The target is an antirestriction protein.

Target sequence: MKQTFGQVFNTHPLLETHFYNMADRVSGGDYKGGSWNDSEPSEGVLYAKLNSPQEKIKATNPAAYVETEVSTDAFSIVVNLYFWSDLSFQLTGELKELAIKRFHALRDWAVNEHPDAGDIYQLTD

Starting nanobody, numbered sequentially along the chain: DVQLVESGGGLVNPGGSLRLSCAASGRTSRINAMGWFRQAPGKEREFVVAISRRGRTYDAVSLEGRFTISRDNAKNTVYLQINSLRPEDTAVYYCASSEGIPGFGYYKEGRYDYWGQGTLVTVSS

Here is the predicted structure of the unmutated complex.
């Protein structure tokens, strides 16, 4: 059974704050806000997609010394991957299992199917 | 699950070199990073070095580049080359693997999902 980001955040409000903090960190401060909507590009592949007037946003992987400008959709996917990865290590129980499931489904689809797969893979390596 | 088996530890003279191996088996397809930690007698376990799926390396700054990690993707094996060995390098060396993104905490034990049993390196004084 699929849970929307709205349902997750309503049940766990601190996760919403963590998610937006992650967007800021991934962008190195270049993220300027906007609305985030549920997206399901393929069965079982779910991510929050940024709707923003920015067409391109800076994204970073500081441990790998990667900093590049990517499409807003690629940025969204990278933020989601970092969010679920972080939660998979910090949480337990059903939320941990959800985080693991969401992370792997999104990453497998993104690095194999997304037009910006190269950028996403580089940023989440 | 993933099993990690270290090998290559032993007794060496100061100034010498040693190569440790860590073979991963089991469900290795989701490994995103592998790394080495060490624990000297009476000390906390500390990060040494890690390597990502794409071959990026992450080093502990304090080790002055004497530790080099490499990976044989075909064998799911990582290697730790230790050069210019010093008595303070005496420790149990642990291999660890992660299914998450190393970029925000590659040096933290809590970011690694699976651990080997360790291999002892003794540098004579």
């Amino acid at each position: 059974m699929k849970q929307t980001f709205g349902q997750v955040f309503n049940t766990h409000p601190l996760l919403e704050t963590h998610f937006y903090n992650m967007a800021d960190r991934v962008s190195g401060g270049d993220y300027k806000g906007g609305s985030w909507n549920d997206s399901e590009p393929s069965e079982g592949v779910l991510y929050a997609k940024l709707n923003s007037p920015q067409e391109k946003i800076k994204a970073t992987n500081p441990a790998a010394y990667v900093e590049t400008e990517v499409s807003t959709d690629a940025f969204s996917i990278v933020v989601n991957l970092y969010f679920w990865s972080d939660l998979s290590f910090q949480l337990t129980g059903e939320l941990k299992e959800l985080a693991i499931k969401r992370f792997h489904a999104l990453r497998d689809w993104a690095v194999n199917e997304h037009p910006d797969a190269g950028d996403i893979y580089q940023l989440t390596d | 699950d993933v099993q990690l088996v270290e090998s290559g530890g032993g007794l060496v003279n100061p100034g010498g070199s040693l190569r440790l191996s860590c073979a991963a088996s089991g469900r290795t397809s989701r490994i995103n990073a592998m790394g080495w930690f060490r624990q000297a007698p009476g000390k906390e376990r500390e990060f040494v070095v890690a390597i990502s799926r794409r071959g990026r390396t992450y080093d502990a700054v304090s080790l002055e580049g004497r530790f080099t990690i490499s990976r044989d993707n075909a064998k799911n094996t990582v290697y730790l080359q230790i050069n210019s060995l010093r008595p303070e390098d005496t420790a149990v060396y642990y291999c660890a693997s992660s299914e998450g993104i190393p970029g925000f905490g590659y040096y933290k034990e809590g970011r690694y999902d699976y651990w080997g049993q360790g291999t002892l390196v003794t540098v004579s004084s």

All structures and binding effects described here were computed, not measured.

## Mutant 1: R54W/G103W

R54W/G103W was predicted to bind far worse than the starting nanobody and was dropped. In CDR2, Arg54 had rested against the target's Tyr121 and Asp125, while Gly103 in CDR3 only grazed target Asn61 and Ala63. The mutant could not be placed reliably on the target. Perhaps one or both indole rings lacked room.

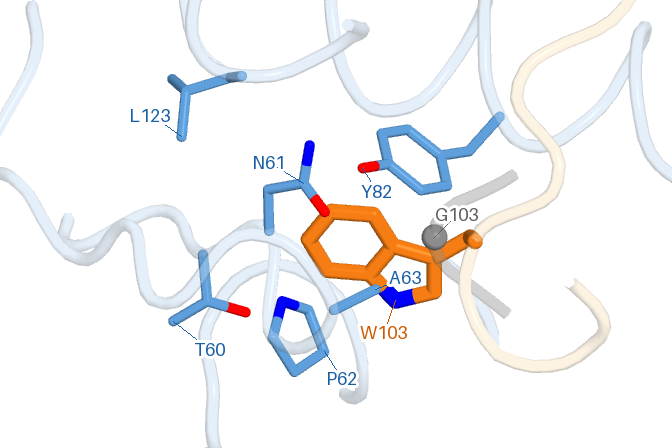
G103W, overlaid on the earlier design's pose near target Asn61, Pro62 and Ala63, with the old side chain gray, the new one orange and target residues blue. These views use one predicted model apiece and draw its polar contacts as dashes; the text counts only contacts that most of the models share.

## Mutant 2: Y58K

Y58K strengthened the modelled interaction and became the best design so far. Tyr58, in CDR2, had lain against target Ala63 and hydrogen-bonded to the Asp125 backbone. Lysine kept the Ala63 contact and reached target Tyr65, adding packing and a hydrogen bond. The binder's Asn32, Arg53 and Arg54 also gained contacts with the target's C-terminal end, so the flexible side chain may have let the loops settle more closely.

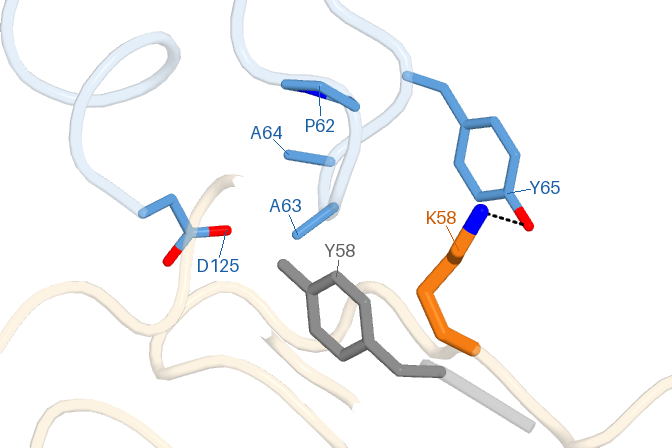
Y58K beside target Ala63, Tyr65 and Asp125.

## Mutant 3: N32L/R54G

Adding N32L/R54G gave better predicted binding again, and both changes were kept. In CDR1, Asn32 had hydrogen-bonded to target Arg107 and the Thr124 backbone, whereas leucine packed against Phe103 and Arg107, a plausible match for an aromatic ring and an aliphatic stem. Gly54 gave up arginine's packing but retained the backbone hydrogen bond to target Asp125, which now also formed a salt bridge with the binder's Arg56. Either change could have supplied the gain.

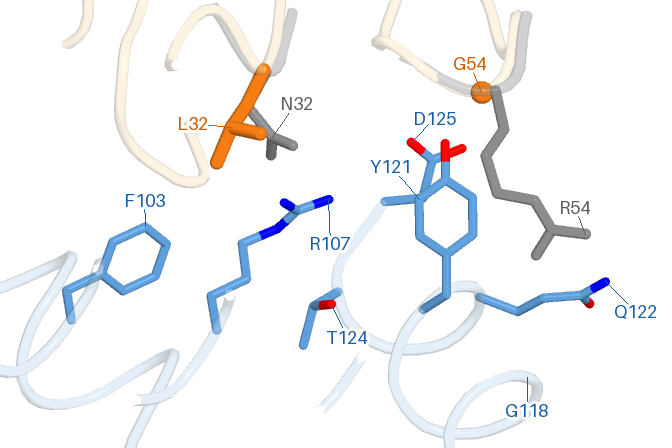
N32L and R54G among target Phe103, Arg107, Tyr121 and Asp125.

## Mutant 4: G100T/G110S

With G100T/G110S, both in CDR3, the modelled interaction grew stronger, making this the best design so far. Gly100 had hardly met the target. Threonine, offering both a hydroxyl and a methyl, hydrogen-bonded to target Ser85 and Ser88 and packed against Ile100 and Phe103. In CDR1, Arg27 and Arg30 gained salt bridges to target Glu97. Position 110 only brushed target Phe89 before and after, so threonine was the likelier contributor, though it was not tested alone.

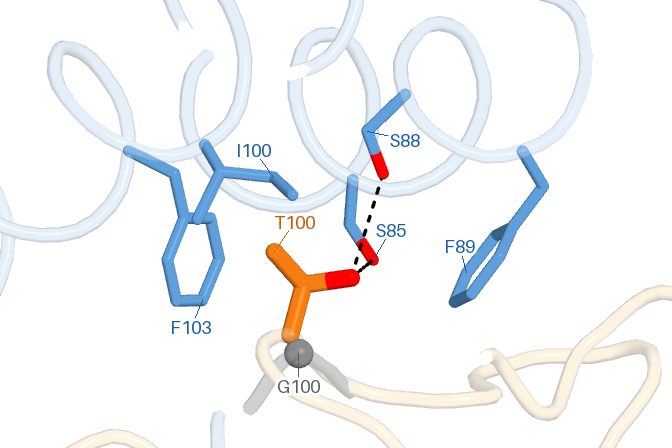
G100T with target Ser85, Ser88, Ile100 and Phe103.

## Mutant 5: F104W

F104W left predicted binding about the same as in mutant 4 and was not adopted. Phe104, in CDR3, sat against the target's Met22, Arg25, Val26, Pro62 and Tyr82, and tryptophan touched the same residues. This largely nonpolar patch apparently accepted a bigger ring without rewarding it. The binder's Arg27 lost its bridge to target Glu97 at no evident cost.

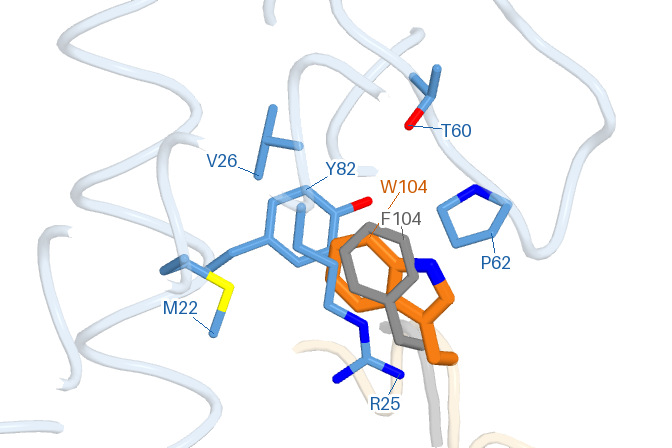
F104W against target Met22, Arg25, Val26, Pro62 and Tyr82.

## Mutant 6: F104K/R111M

The CDR3 pair F104K/R111M was predicted to bind worse than mutant 4 and was set aside. Lys104 touched only target Pro62 and Ala63, leaving most of the patch that phenylalanine had covered. Met111 still leaned on target Phe89 but could not replace arginine's salt bridge to Asp86. Either the lost aromatic packing or the lost charge pair could explain the decline.

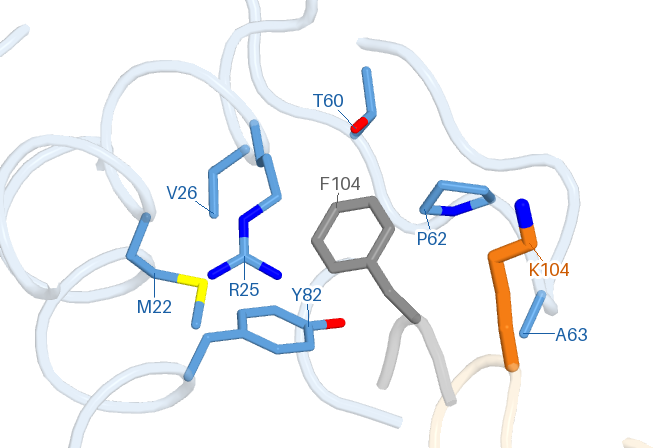
F104K near target Arg25, Pro62, Ala63 and Tyr82.

## Mutant 7: S52N/I101L

S52N/I101L made the modelled interaction much weaker, so mutant 4 stayed. In CDR2, Ser52 had hydrogen-bonded to target Asp125, and asparagine bonded to that residue's backbone instead. In CDR3, Leu101 kept isoleucine's contacts with target Tyr82, Phe103 and Thr124 and its backbone bond to Ser85. Both CDR1 bridges to target Glu97 disappeared. The local contacts hardly explained so large a drop, though small shape differences may have shifted the binder.

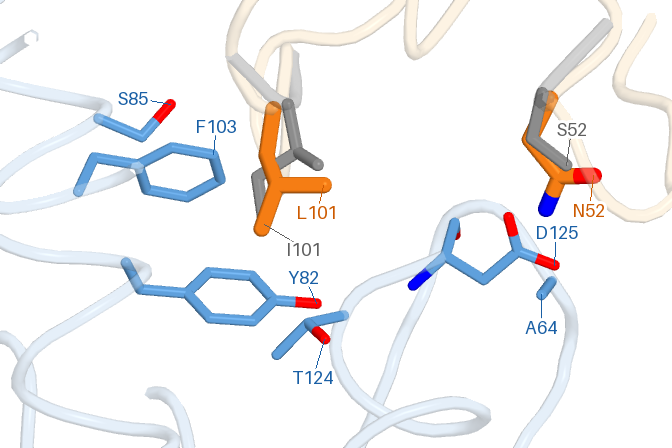
S52N and I101L with target Tyr82, Phe103, Thr124 and Asp125.

## Mutant 8: I101P

On its own, I101P lowered predicted binding and was discarded. Proline retained the backbone bond to target Ser85 and the contact with Phe103, but no longer packed against Tyr82 or Thr124. The binder's Leu32 and Phe104 also lost some packing. The short, rigid ring probably filled this site less well than isoleucine.

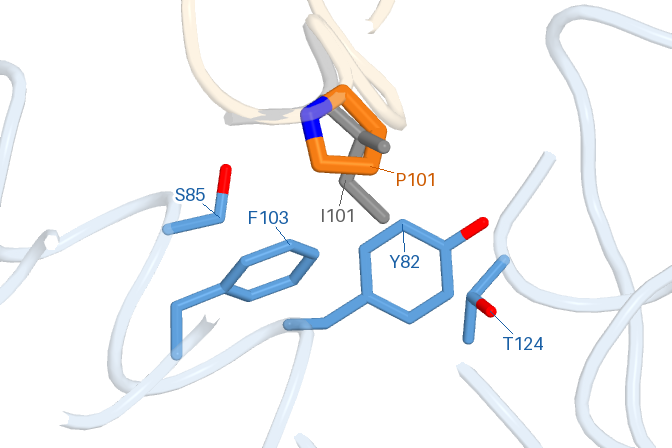
I101P among target Tyr82, Ser85, Phe103 and Thr124.

## Mutant 9: G55W/R111T

Predicted binding fell sharply with G55W/R111T, and neither change was kept. Gly55, in CDR2, had skimmed target Asp125, and tryptophan found no stable contact there. Thr111 stayed against target Phe89 but lost the Asp86 salt bridge, as methionine had. That loss may have combined with strain from replacing a loop glycine.

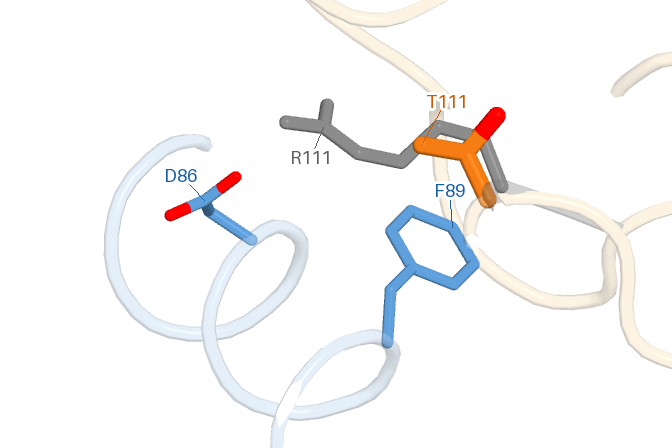
R111T beside target Asp86 and Phe89.

## Mutant 10: F104Y/Y112M

F104Y/Y112M was expected to bind far worse than mutant 4 and went no further. Tyr104 added hydrogen bonds to target Thr60 and the Arg25 backbone but lost phenylalanine's contact with Met22. Position 112, in CDR3, barely reached target Phe89 with either side chain. The hydroxyl may have been costly to bury, or Tyr112 may have supported the loop; the contacts did not settle which.

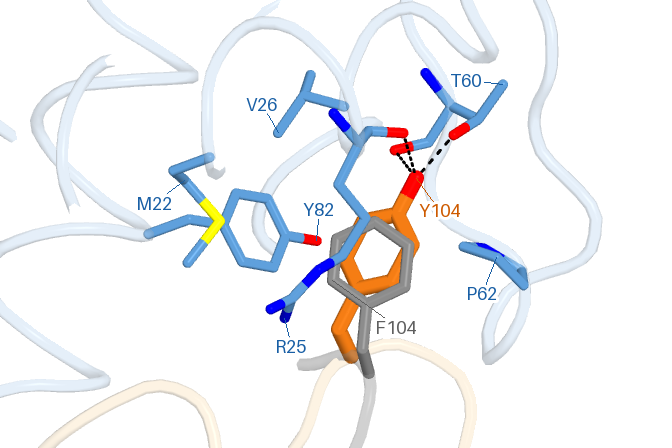
F104Y with target Met22, Arg25, Thr60 and Tyr82.

## Mutant 11: K58H/Y106F

K58H/Y106F made no appreciable difference to the modelled interaction, and mutant 4 was retained. Lys58 by now touched only target Ala63, and histidine exchanged that for packing and a hydrogen bond with Tyr65. In CDR3, Phe106 lay against target Ala63 just as tyrosine had. Unless the changes offset each other, neither lysine's charge nor tyrosine's hydroxyl was essential.

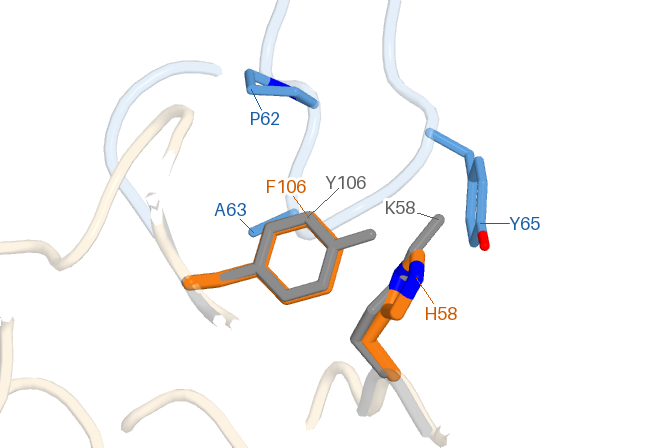
K58H and Y106F near target Ala63 and Tyr65.

## Mutant 12: E99I

The E99I mutant was predicted to bind about as well as mutant 4 and did not replace it. Glu99, in CDR3, had sat close to the like-charged target Glu97. Isoleucine removed that pairing and preserved the backbone hydrogen bond to target His104, while Arg27 and Arg30 lost some contacts. Either the repulsion was mild or those losses cancelled its relief.

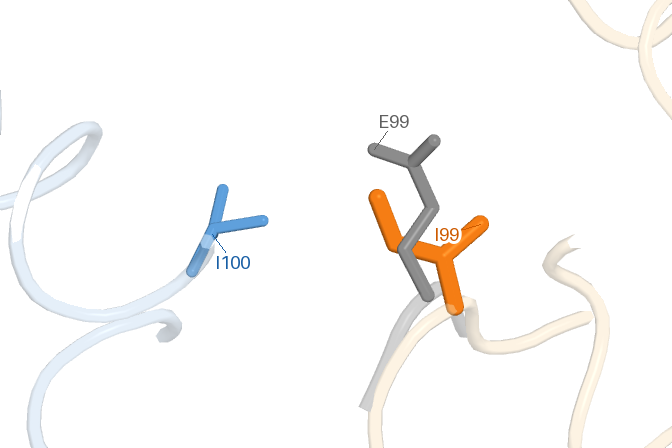
E99I near target Ile100.

## Mutant 13: S110I/D113I

The modelled interaction weakened greatly with S110I/D113I, which was dropped. Ile110 remained at the fringe of target Phe89, like serine. Asp113, in CDR3, had formed a salt bridge with target Lys96, and isoleucine traded it for packing on Phe89. Both CDR1 bridges to target Glu97 also went, suggesting that nonpolar contact was a poor substitute at this charged edge, although S110I may have contributed.

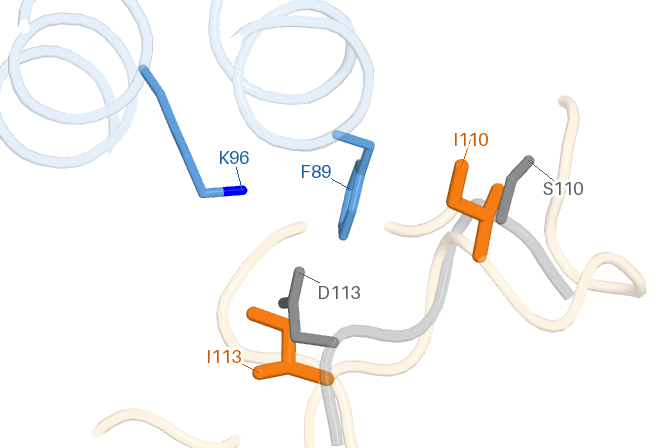
S110I and D113I beside target Phe89 and Lys96.

## Mutant 14: D113F

D113F alone was predicted to bind worse, leaving mutant 4 in place. The ring packed broadly against target Ser88, Phe89, Lys96 and Ile100, yet the salt bridge to Lys96 was gone, as were the CDR1 bridges to Glu97. This single change supported the idea that charge pairing mattered more here than added nonpolar surface.

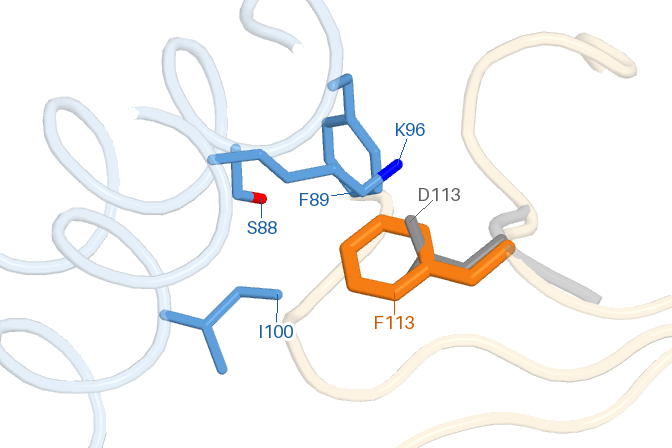
D113F against target Ser88, Phe89, Lys96 and Ile100.

## Mutant 15: L32K/F104Y

Combining L32K with F104Y gave much weaker predicted binding, and both were rejected. Lys32 kept leucine's contact with target Phe103, but lost His104 and brought a positive charge close to Arg107. Tyr104 lost target Met22 and Val26 and this time formed no hydrogen bonds. Repulsion and poorer packing were both plausible causes.

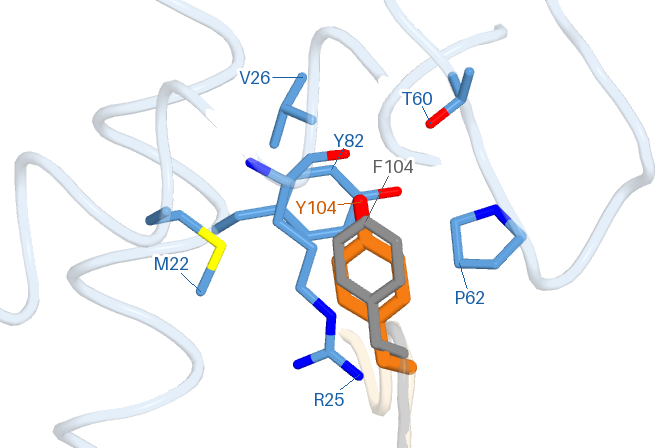
F104Y near target Arg25, Val26, Pro62 and Tyr82.

## Mutant 16: S52T/P102Y

S52T/P102Y was modelled as binding far worse and was not carried forward. Thr52 kept serine's hydrogen bond to target Asp125 but lost its packing there. Pro102, in CDR3, had scarcely touched the target, whereas tyrosine packed against Tyr82, Ser85 and Asp86 and hydrogen-bonded to Asp86. Those gains did not account for the outcome. Proline may have held the loop in shape, or position 52 may have had little spare room.

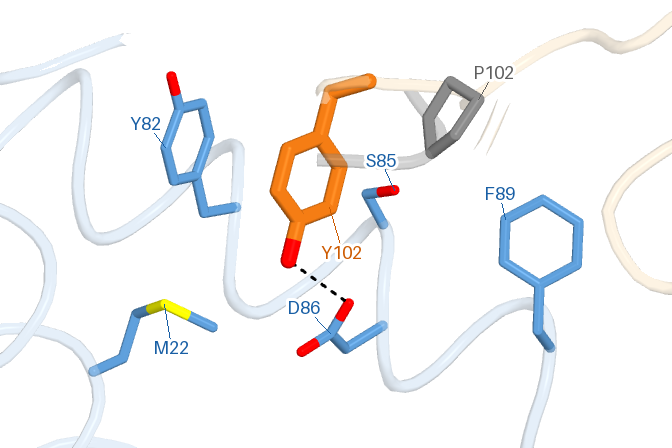
P102Y with target Tyr82, Ser85, Asp86 and Phe89.

## Mutant 17: G54S/Y106N

G54S/Y106N weakened the modelled interaction, so mutant 4 stood. Ser54 retained the backbone bond to target Asp125, added a side-chain bond to it and touched Tyr121. Asn106 only grazed target Ala63, where tyrosine had packed, and the CDR1 bridges to Glu97 were lost. Since phenylalanine had been tolerated at 106, losing the ring was a reasonable suspect, though serine could also have constrained CDR2.

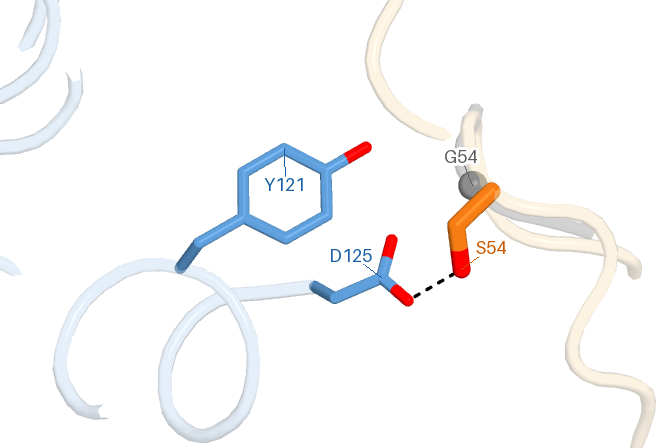
G54S beside target Tyr121 and Asp125.

## Mutant 18: I101Y

I101Y by itself was predicted to bind far worse than mutant 4 and was discarded. Tyrosine kept isoleucine's contacts and extended to target Asn61 and Asp125, hydrogen-bonding to both, while the CDR1 bridges to Glu97 disappeared. Taken with the proline and leucine mutants, this suggested a site closely matched to isoleucine's shape, where a longer polar ring disturbed the fit despite touching more.

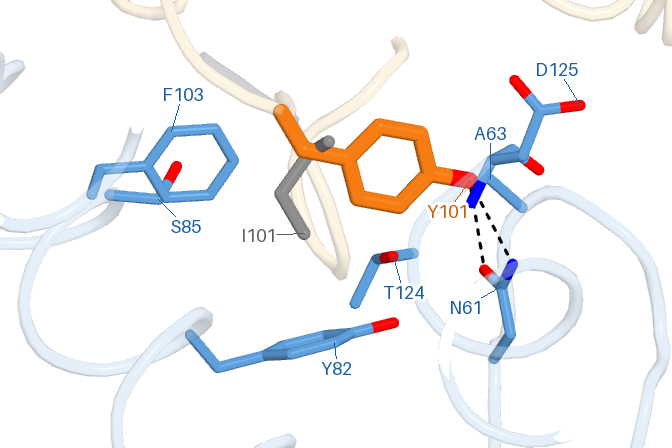
I101Y among target Asn61, Tyr82, Phe103, Thr124 and Asp125.

## The final design

Mutant 4 was the best overall. It carried N32L/R54G/Y58K/G100T/G110S and was predicted to bind far better than the starting nanobody, with a confidently modelled interface.

Final sequence: DVQLVESGGGLVNPGGSLRLSCAASGRTSRILAMGWFRQAPGKEREFVVAISRGGRTKDAVSLEGRFTISRDNAKNTVYLQINSLRPEDTAVYYCASSETIPGFGYYKESRYDYWGQGTLVTVSS

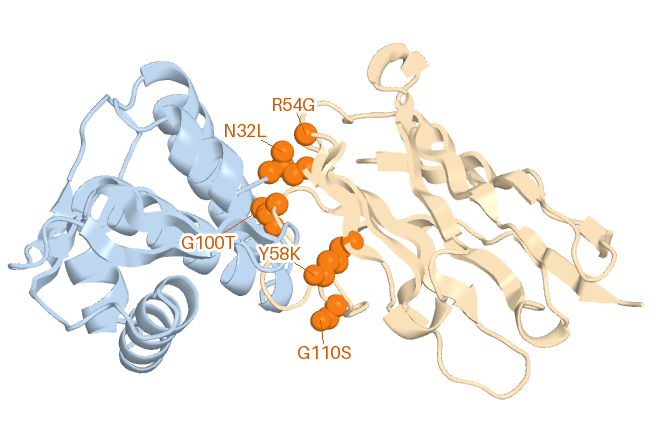
The whole final complex, with the target pale blue, the binder pale orange and the side chains that differ from the start shown as orange spheres.

## What this target wants

The predictions favored a closely fitted CDR3. They pointed to isoleucine at binder position 101 against target Tyr82, Phe103 and Thr124, and phenylalanine or tryptophan at 104 on the patch around Met22, Val26 and Pro62. Threonine at 100 suited target Ser85 and Ser88, and an aromatic ring at 106 suited Ala63. In CDR1, leucine at 32 complemented target Phe103 and His104.

Around this core, the models favored complementary charges: binder Arg111 with target Asp86, Asp113 with Lys96, and Arg27 and Arg30 with Glu97, although the Arg27 bridge could be lost without evident penalty. CDR2 held target Asp125 through Ser52, the Gly54 backbone and Arg56. Lysine was preferred to tyrosine at 58, and histidine appeared acceptable.

The predictions argued most directly against reshaping Ile101 or trading Asp113 for a hydrophobic residue. On the less certain evidence of paired changes, they also disfavored lysine at 32, lysine or tyrosine at 104, uncharged residues at 111, enlarging Ser52, and bulky rings in place of loop glycines or Pro102. Extra contacts often accompanied weaker predicted binding, so the models favored preserving shape and charge pairing over simply touching more of the target.